User: My target is the Mor transcription activator domain-containing protein from Pseudomonas sp. 8Z, possibly just one domain of it. My binder is a 64-residue minibinder. What does the site look like?
Target sequence: MKSVLEHAINKKLDNPKAAEELARDCVVELCNVIGGQVLYIPLGRTIELAIRNQEIFEEWKSGDPVANIAKRHRISSQTTYDIIAKERQSRRQEK
Starting binder sequence: SLSEEERKRNAVINQEAYIKAAMRKAKDKEKAIEILKEGIEELREEYGVDVSRLEKLLERLANQ

Model: The site combines helical residues, Trp60 to Ser62, Val66 and a stretch from Gln78 to Arg92, with a loop at Gly63, Asp64 and Pro65. It offers aromatic surface at Trp60 and Tyr81, positive charge at Lys61, Arg88 and Arg92, and negative charge at Asp82. In the starting model, binder helix 1 supplies Asn10, Asn14, Gln15, Tyr18, Ala21 and Lys25, while helix 2 supplies the acids Glu41, Glu42 and Glu46. All of this, structures and binding effects alike, comes from a structure prediction model and may not hold for real molecules.

User: Explain what N14V does to the binding of the binder.

Model: It is predicted to impair binding badly, so the working design keeps Asn14. That helix 1 side chain hydrogen-bonds to the backbone of the target's Trp60 and Asp64 and rests against Trp60 and Gly63. Val14 has no reliably modelled placement. A likely reason is that valine's side chain cannot form hydrogen bonds.

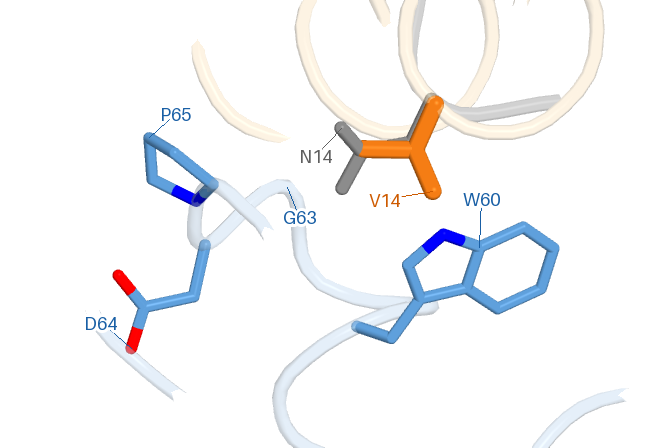
N14V, with the old side chain in gray, the new one in orange and the target's Trp60, Gly63, Asp64 and Pro65 in blue. Throughout, dashed lines are the polar contacts of just the one model drawn; some don't hold up in repeat predictions, and the text doesn't count them.

User: I'm deciding whether to order the N14A variant. Does it bind the target better or worse than the working design?

Model: Worse; binding is predicted to drop, and Asn14 stays. Alanine is smaller than valine but equally unable to replace the hydrogen bonds to the backbone of Trp60 and Asp64. The model gives no dependable position for Ala14, so the loss of those bonds is an inference rather than something seen directly.

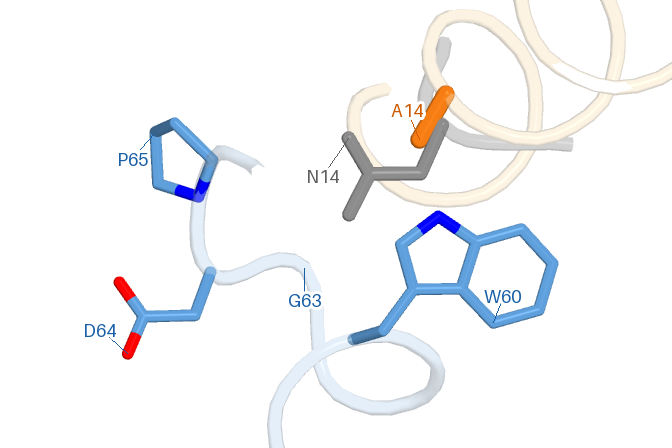
N14A at binder helix 1, shown with the target's Trp60, Gly63, Asp64 and Pro65.

User: Does the Y18L variant bind the target more tightly than the working design does?

Model: No, much less tightly, by prediction, and Tyr18 is retained. This helix 1 tyrosine lies against five target residues: Trp60, Tyr81, Ile84, Ala85 and Arg88. Leucine is also hydrophobic, but it is smaller and has no aromatic ring, which probably leaves this broad surface poorly covered. Its own contacts cannot be read with confidence.

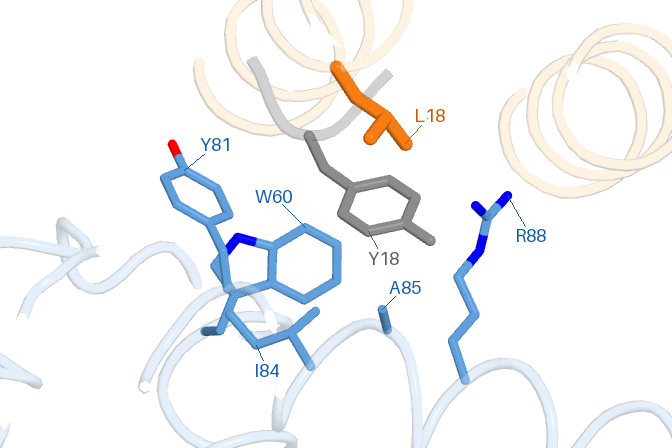
Y18L beside the target's Trp60, Tyr81, Ile84, Ala85 and Arg88.

User: Consider Y18H. Does it raise, lower, or preserve binding to the target?

Model: It lowers predicted binding by a large margin, so tyrosine remains in the working design. Histidine does keep an aromatic ring, but a smaller and more polar one. That suggests being aromatic is not enough for the patch formed by Trp60, Tyr81, Ile84, Ala85 and Arg88; size seems to matter too. The model is unsure where His18 goes.

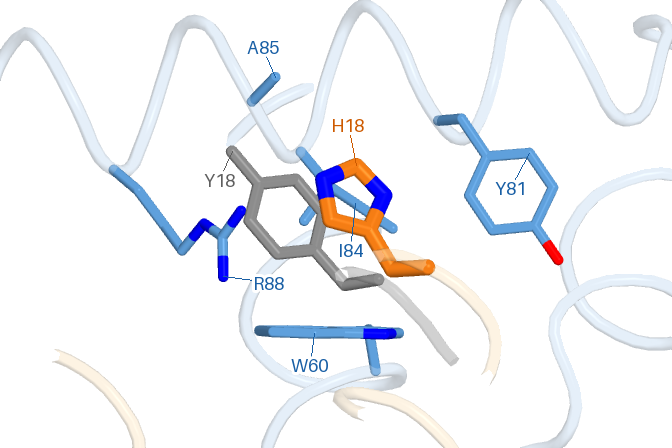
Y18H beside the target's Trp60, Tyr81, Ile84, Ala85 and Arg88.

User: Is the double variant Q15E, K25R harmful or helpful to the complex with the target?

Model: Helpful, by prediction, and both mutations join the working design. On helix 1, Gln15 rested against the target's Trp60; Glu15 instead forms a salt bridge with Arg88, a sensible match of opposite charges. Further along, Lys25 had a salt bridge with Asp82, whereas Arg25 contacts Gln78 and hydrogen-bonds to it. On helix 2, the unchanged Glu42 gives up Arg88, gains Lys61 and keeps Arg92. The two mutations arrive together, so the gain can't be assigned to either one.

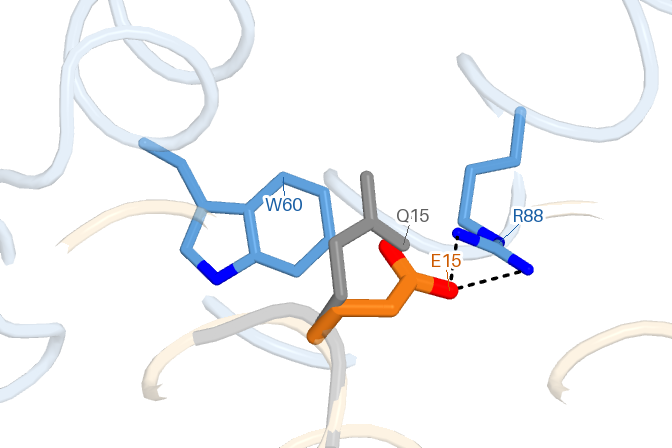
Q15E on binder helix 1, with the target's Trp60 and Arg88.

User: Explain what Y18L together with E42I does to the binding of the binder.

Model: The pair is expected to impair binding severely, and neither mutation is kept. Tyr18 covers the same five-residue patch as before, and Glu42, on helix 2, forms salt bridges with the target's Lys61 and Arg92. Isoleucine has no charge with which to pair with them. Y18L was already damaging alone in the starting design, so the share due to E42I is unknown. Neither new side chain is placed reliably.

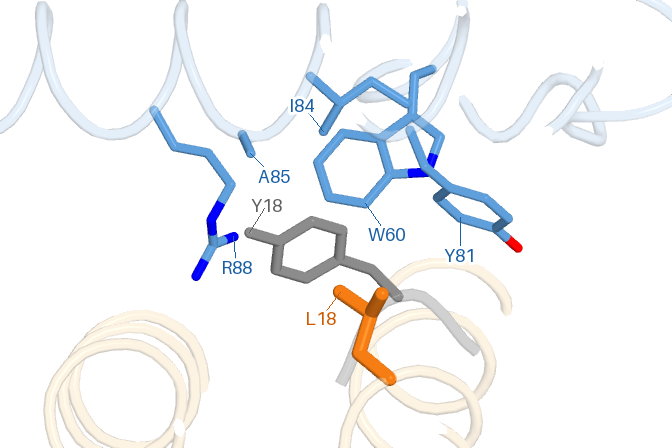
Y18L, from the Y18L and E42I variant, with the target's Trp60, Tyr81, Ile84, Ala85 and Arg88.

User: I'm deciding whether to order N14A again, now in the updated working design. Does it bind better or worse than that design?

Model: Worse, and by a wide margin in the prediction, so Asn14 stays. The new background does not rescue alanine. Asn14 still hydrogen-bonds to the backbone of Trp60 and Asp64 and touches Trp60 and Gly63, and alanine's side chain has no polar group to do the same. Once more, the modelled position of Ala14 is too uncertain to interpret.

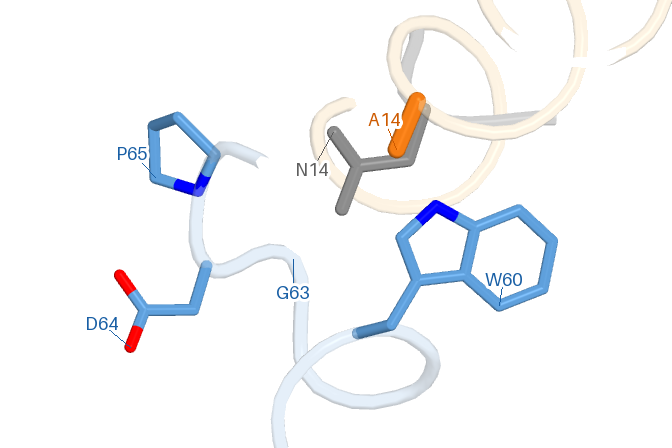
N14A in the updated design, with the target's Trp60, Gly63, Asp64 and Pro65.

User: Does the R25H, E45D variant bind the target more tightly than the working design does?

Model: No, it is predicted to bind far less tightly, and both positions revert. Arg25 hydrogen-bonds to the target's Gln78 and lies against it; histidine is shorter and may not reach as well. Glu45, on helix 2, has no steady contact with the target, so the contacts offer no explanation for any effect of E45D. With both changed at once, the blame can't be divided, and neither new residue is confidently positioned.

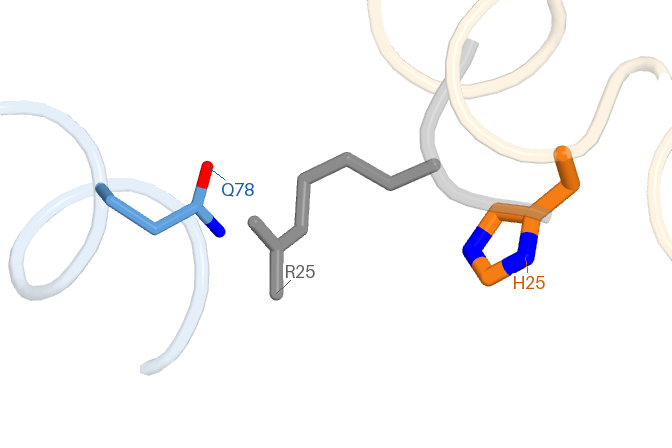
R25H, from the R25H and E45D variant, with the target's Gln78.

User: Consider N10I with E15L. Does the pair raise, lower, or preserve binding to the target?

Model: It lowers predicted binding greatly, and the working design is unchanged. Asn10, near the start of helix 1, sits against the target's Gly63, while Glu15 holds its salt bridge with Arg88. Leucine has no charge to offer Arg88, which may account for part of the loss. What N10I contributes is unclear, and the model settles on no firm placement for either residue.

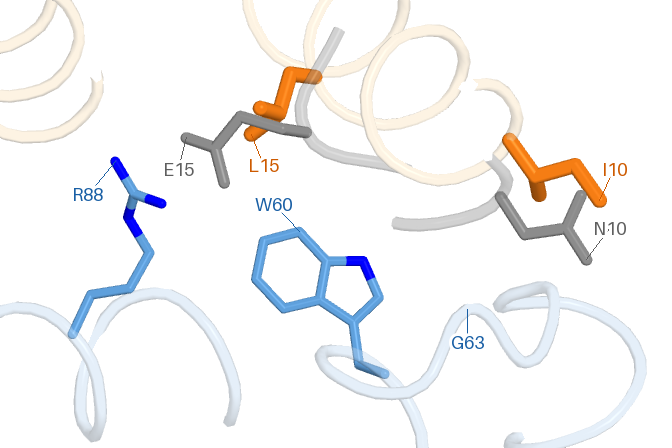
N10I and E15L on binder helix 1, with the target's Trp60, Gly63 and Arg88.

User: Is N14R harmful or helpful to the complex with the target?

Model: Harmful, and strongly so in the prediction; Asn14 stays put. Unlike valine or alanine, arginine can form hydrogen bonds, so polarity alone does not seem to satisfy this spot. Arginine is also much longer than asparagine and positively charged, and probably does not fit where the compact Asn14 meets Trp60, Gly63 and Asp64. Its actual position is not resolved with confidence.

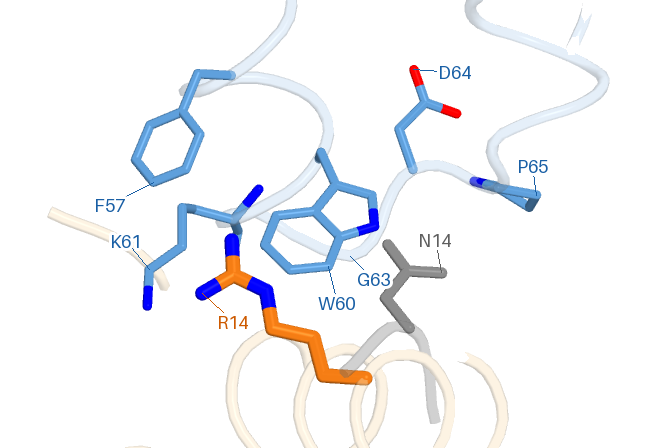
N14R, with the target's Phe57, Trp60, Lys61, Gly63, Asp64 and Pro65.

User: Explain what R25N does to the binding of the binder.

Model: It is predicted to impair binding heavily, so Arg25 is kept. This variant changes position 25 alone, so here the loss does follow from replacing arginine. Asparagine is polar but short and uncharged, and it probably can't take over Arg25's contact and hydrogen bond with the target's Gln78. The model does not place Asn25 clearly enough to check.

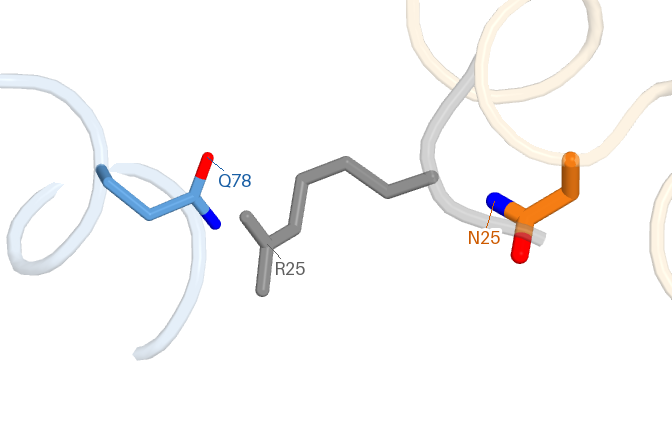
R25N on binder helix 1, with the target's Gln78.

User: I'm deciding whether to order the R25A, E45F variant. Does it bind better or worse than the working design?

Model: Worse; a large drop is predicted, and neither mutation is carried forward. Alanine removes nearly all of the side chain that meets Gln78, consistent with the loss seen for R25N. Phe45 replaces a glutamate with no steady target contact, so its effect can't be judged from the contacts or separated from that of R25A. Both new residues are modelled without confidence.

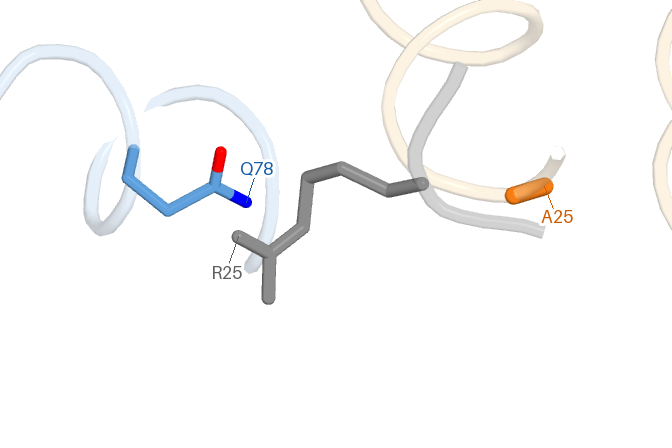
R25A, from the R25A and E45F variant, with the target's Gln78.

User: Does the A21V variant bind the target more tightly than the working design does?

Model: Yes, more tightly, by prediction, and Val21 enters the working design. Ala21 touches the target's Tyr81 from helix 1, and Val21 touches the same residue. Valine's larger hydrophobic side chain may suit that aromatic neighbour better. Other contacts move as well: on helix 2, Glu34 gains a salt bridge with Arg92 and Ile35 now meets Arg88 and Arg92, while Arg25 loses its contacts with Gln78.

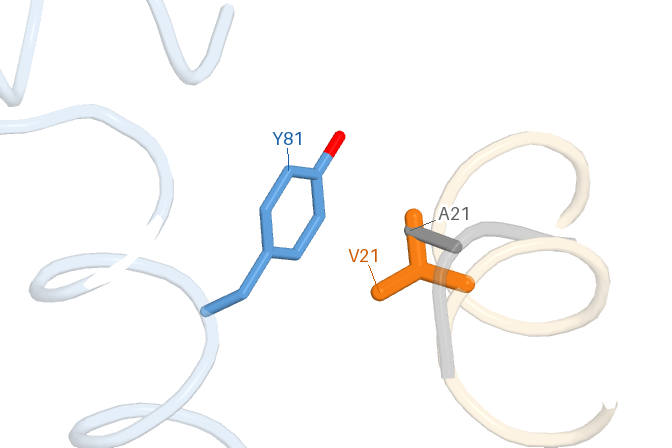
A21V on binder helix 1, with the target's Tyr81.

User: Consider E15L on its own. Does it raise, lower, or preserve binding to the target?

Model: It lowers predicted binding sharply, and Glu15 remains. In the current model, Glu15 both touches Trp60 and forms a salt bridge with Arg88. Leucine could still offer a hydrophobic surface, but not the negative charge, which is the likelier cause of the loss. Leu15 itself is not placed with any certainty.

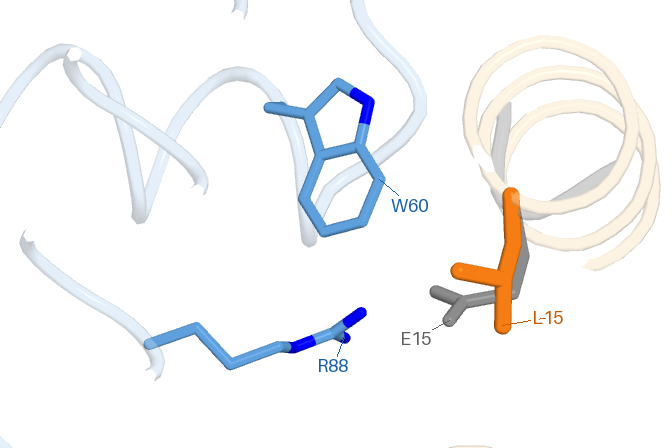
E15L on binder helix 1, with the target's Trp60 and Arg88.

User: Is the E15K, E42D variant harmful or helpful to the complex with the target?

Model: Harmful, with a large predicted loss, so both glutamates stay. Lys15 still touches Trp60 but brings a positive charge close to the positive Arg88, a plausible source of repulsion. Asp42 keeps the negative charge but trades a salt bridge with Lys61 for one with Arg92. Glu38 and Glu41 gain salt bridges with Arg88 and Arg92 respectively, while Glu34 and Ile35 lose their contacts there. No variant separates the two mutations in this background.

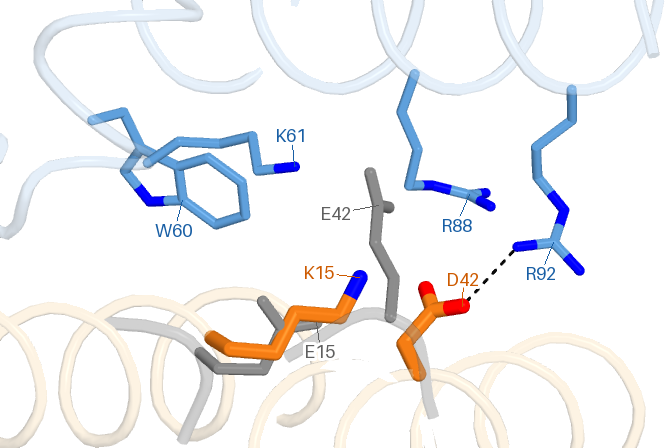
E15K and E42D, with the target's Trp60, Lys61, Arg88 and Arg92.

User: Explain what I35S does to the binding of the binder.

Model: It is predicted to enhance binding, and Ser35 joins the working design. Ile35, on helix 2, lay against Arg88 and Arg92. Ser35 hydrogen-bonds to Arg92 through both its backbone and its side chain, and a small polar residue plausibly suits that charged neighbour better. Glu42 also gains salt bridges with Arg88 and Arg92. In exchange, Glu15 loses its contact with Trp60, Tyr18 its contact with Arg88, and Glu34 its salt bridge with Arg92.

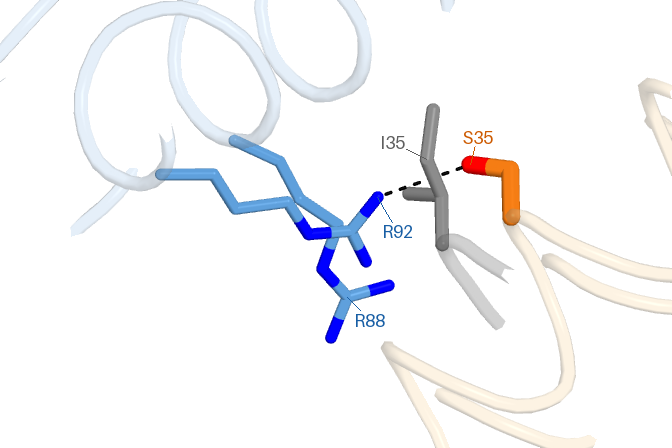
I35S on binder helix 2, with the target's Arg88 and Arg92.

User: So which design comes out best overall, and what does this target want from a binder?

Model: The best is the working design as it now stands, carrying Q15E, A21V, K25R and I35S, and it is predicted to bind far better than the start.
Final binder sequence: SLSEEERKRNAVINEEAYIKVAMRRAKDKEKAIESLKEGIEELREEYGVDVSRLEKLLERLANQ

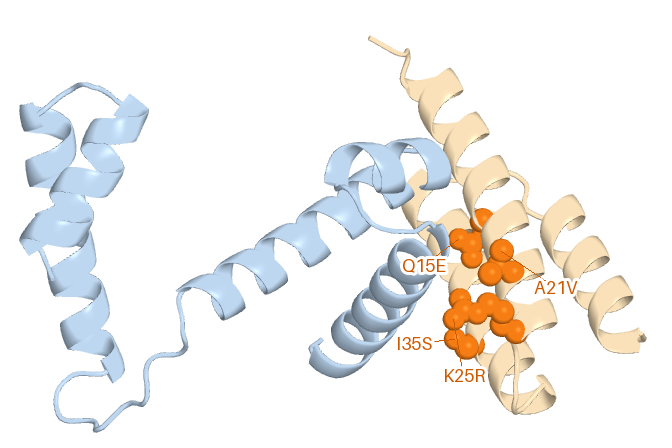
The whole final complex, with the target in pale blue, the binder in pale orange and the side chains that differ from the start as orange spheres.

Model: The predictions favor a helix 1 that reads the surface closely. Position 14 wants a compact asparagine bonded to the backbone of Trp60 and Asp64; avoid alanine, valine and arginine. Position 18 wants tyrosine's large aromatic ring, not leucine or histidine. Position 15 favors a negative charge facing Arg88; avoid leucine, and probably lysine, which was tried only alongside E42D. Position 21 favors valine over alanine against Tyr81. Position 25 favors arginine, which in the final model reaches Gln78 and Asp82; asparagine fails alone, and histidine and alanine fail in pairs.

Helix 2 should answer Lys61, Arg88 and Arg92 with acids, as Glu38, Glu42 and Glu46 do in the final model. Glu42 looks worth keeping, though its replacements were only tried with other mutations. At position 35, small, polar serine is favored over isoleucine beside Arg92.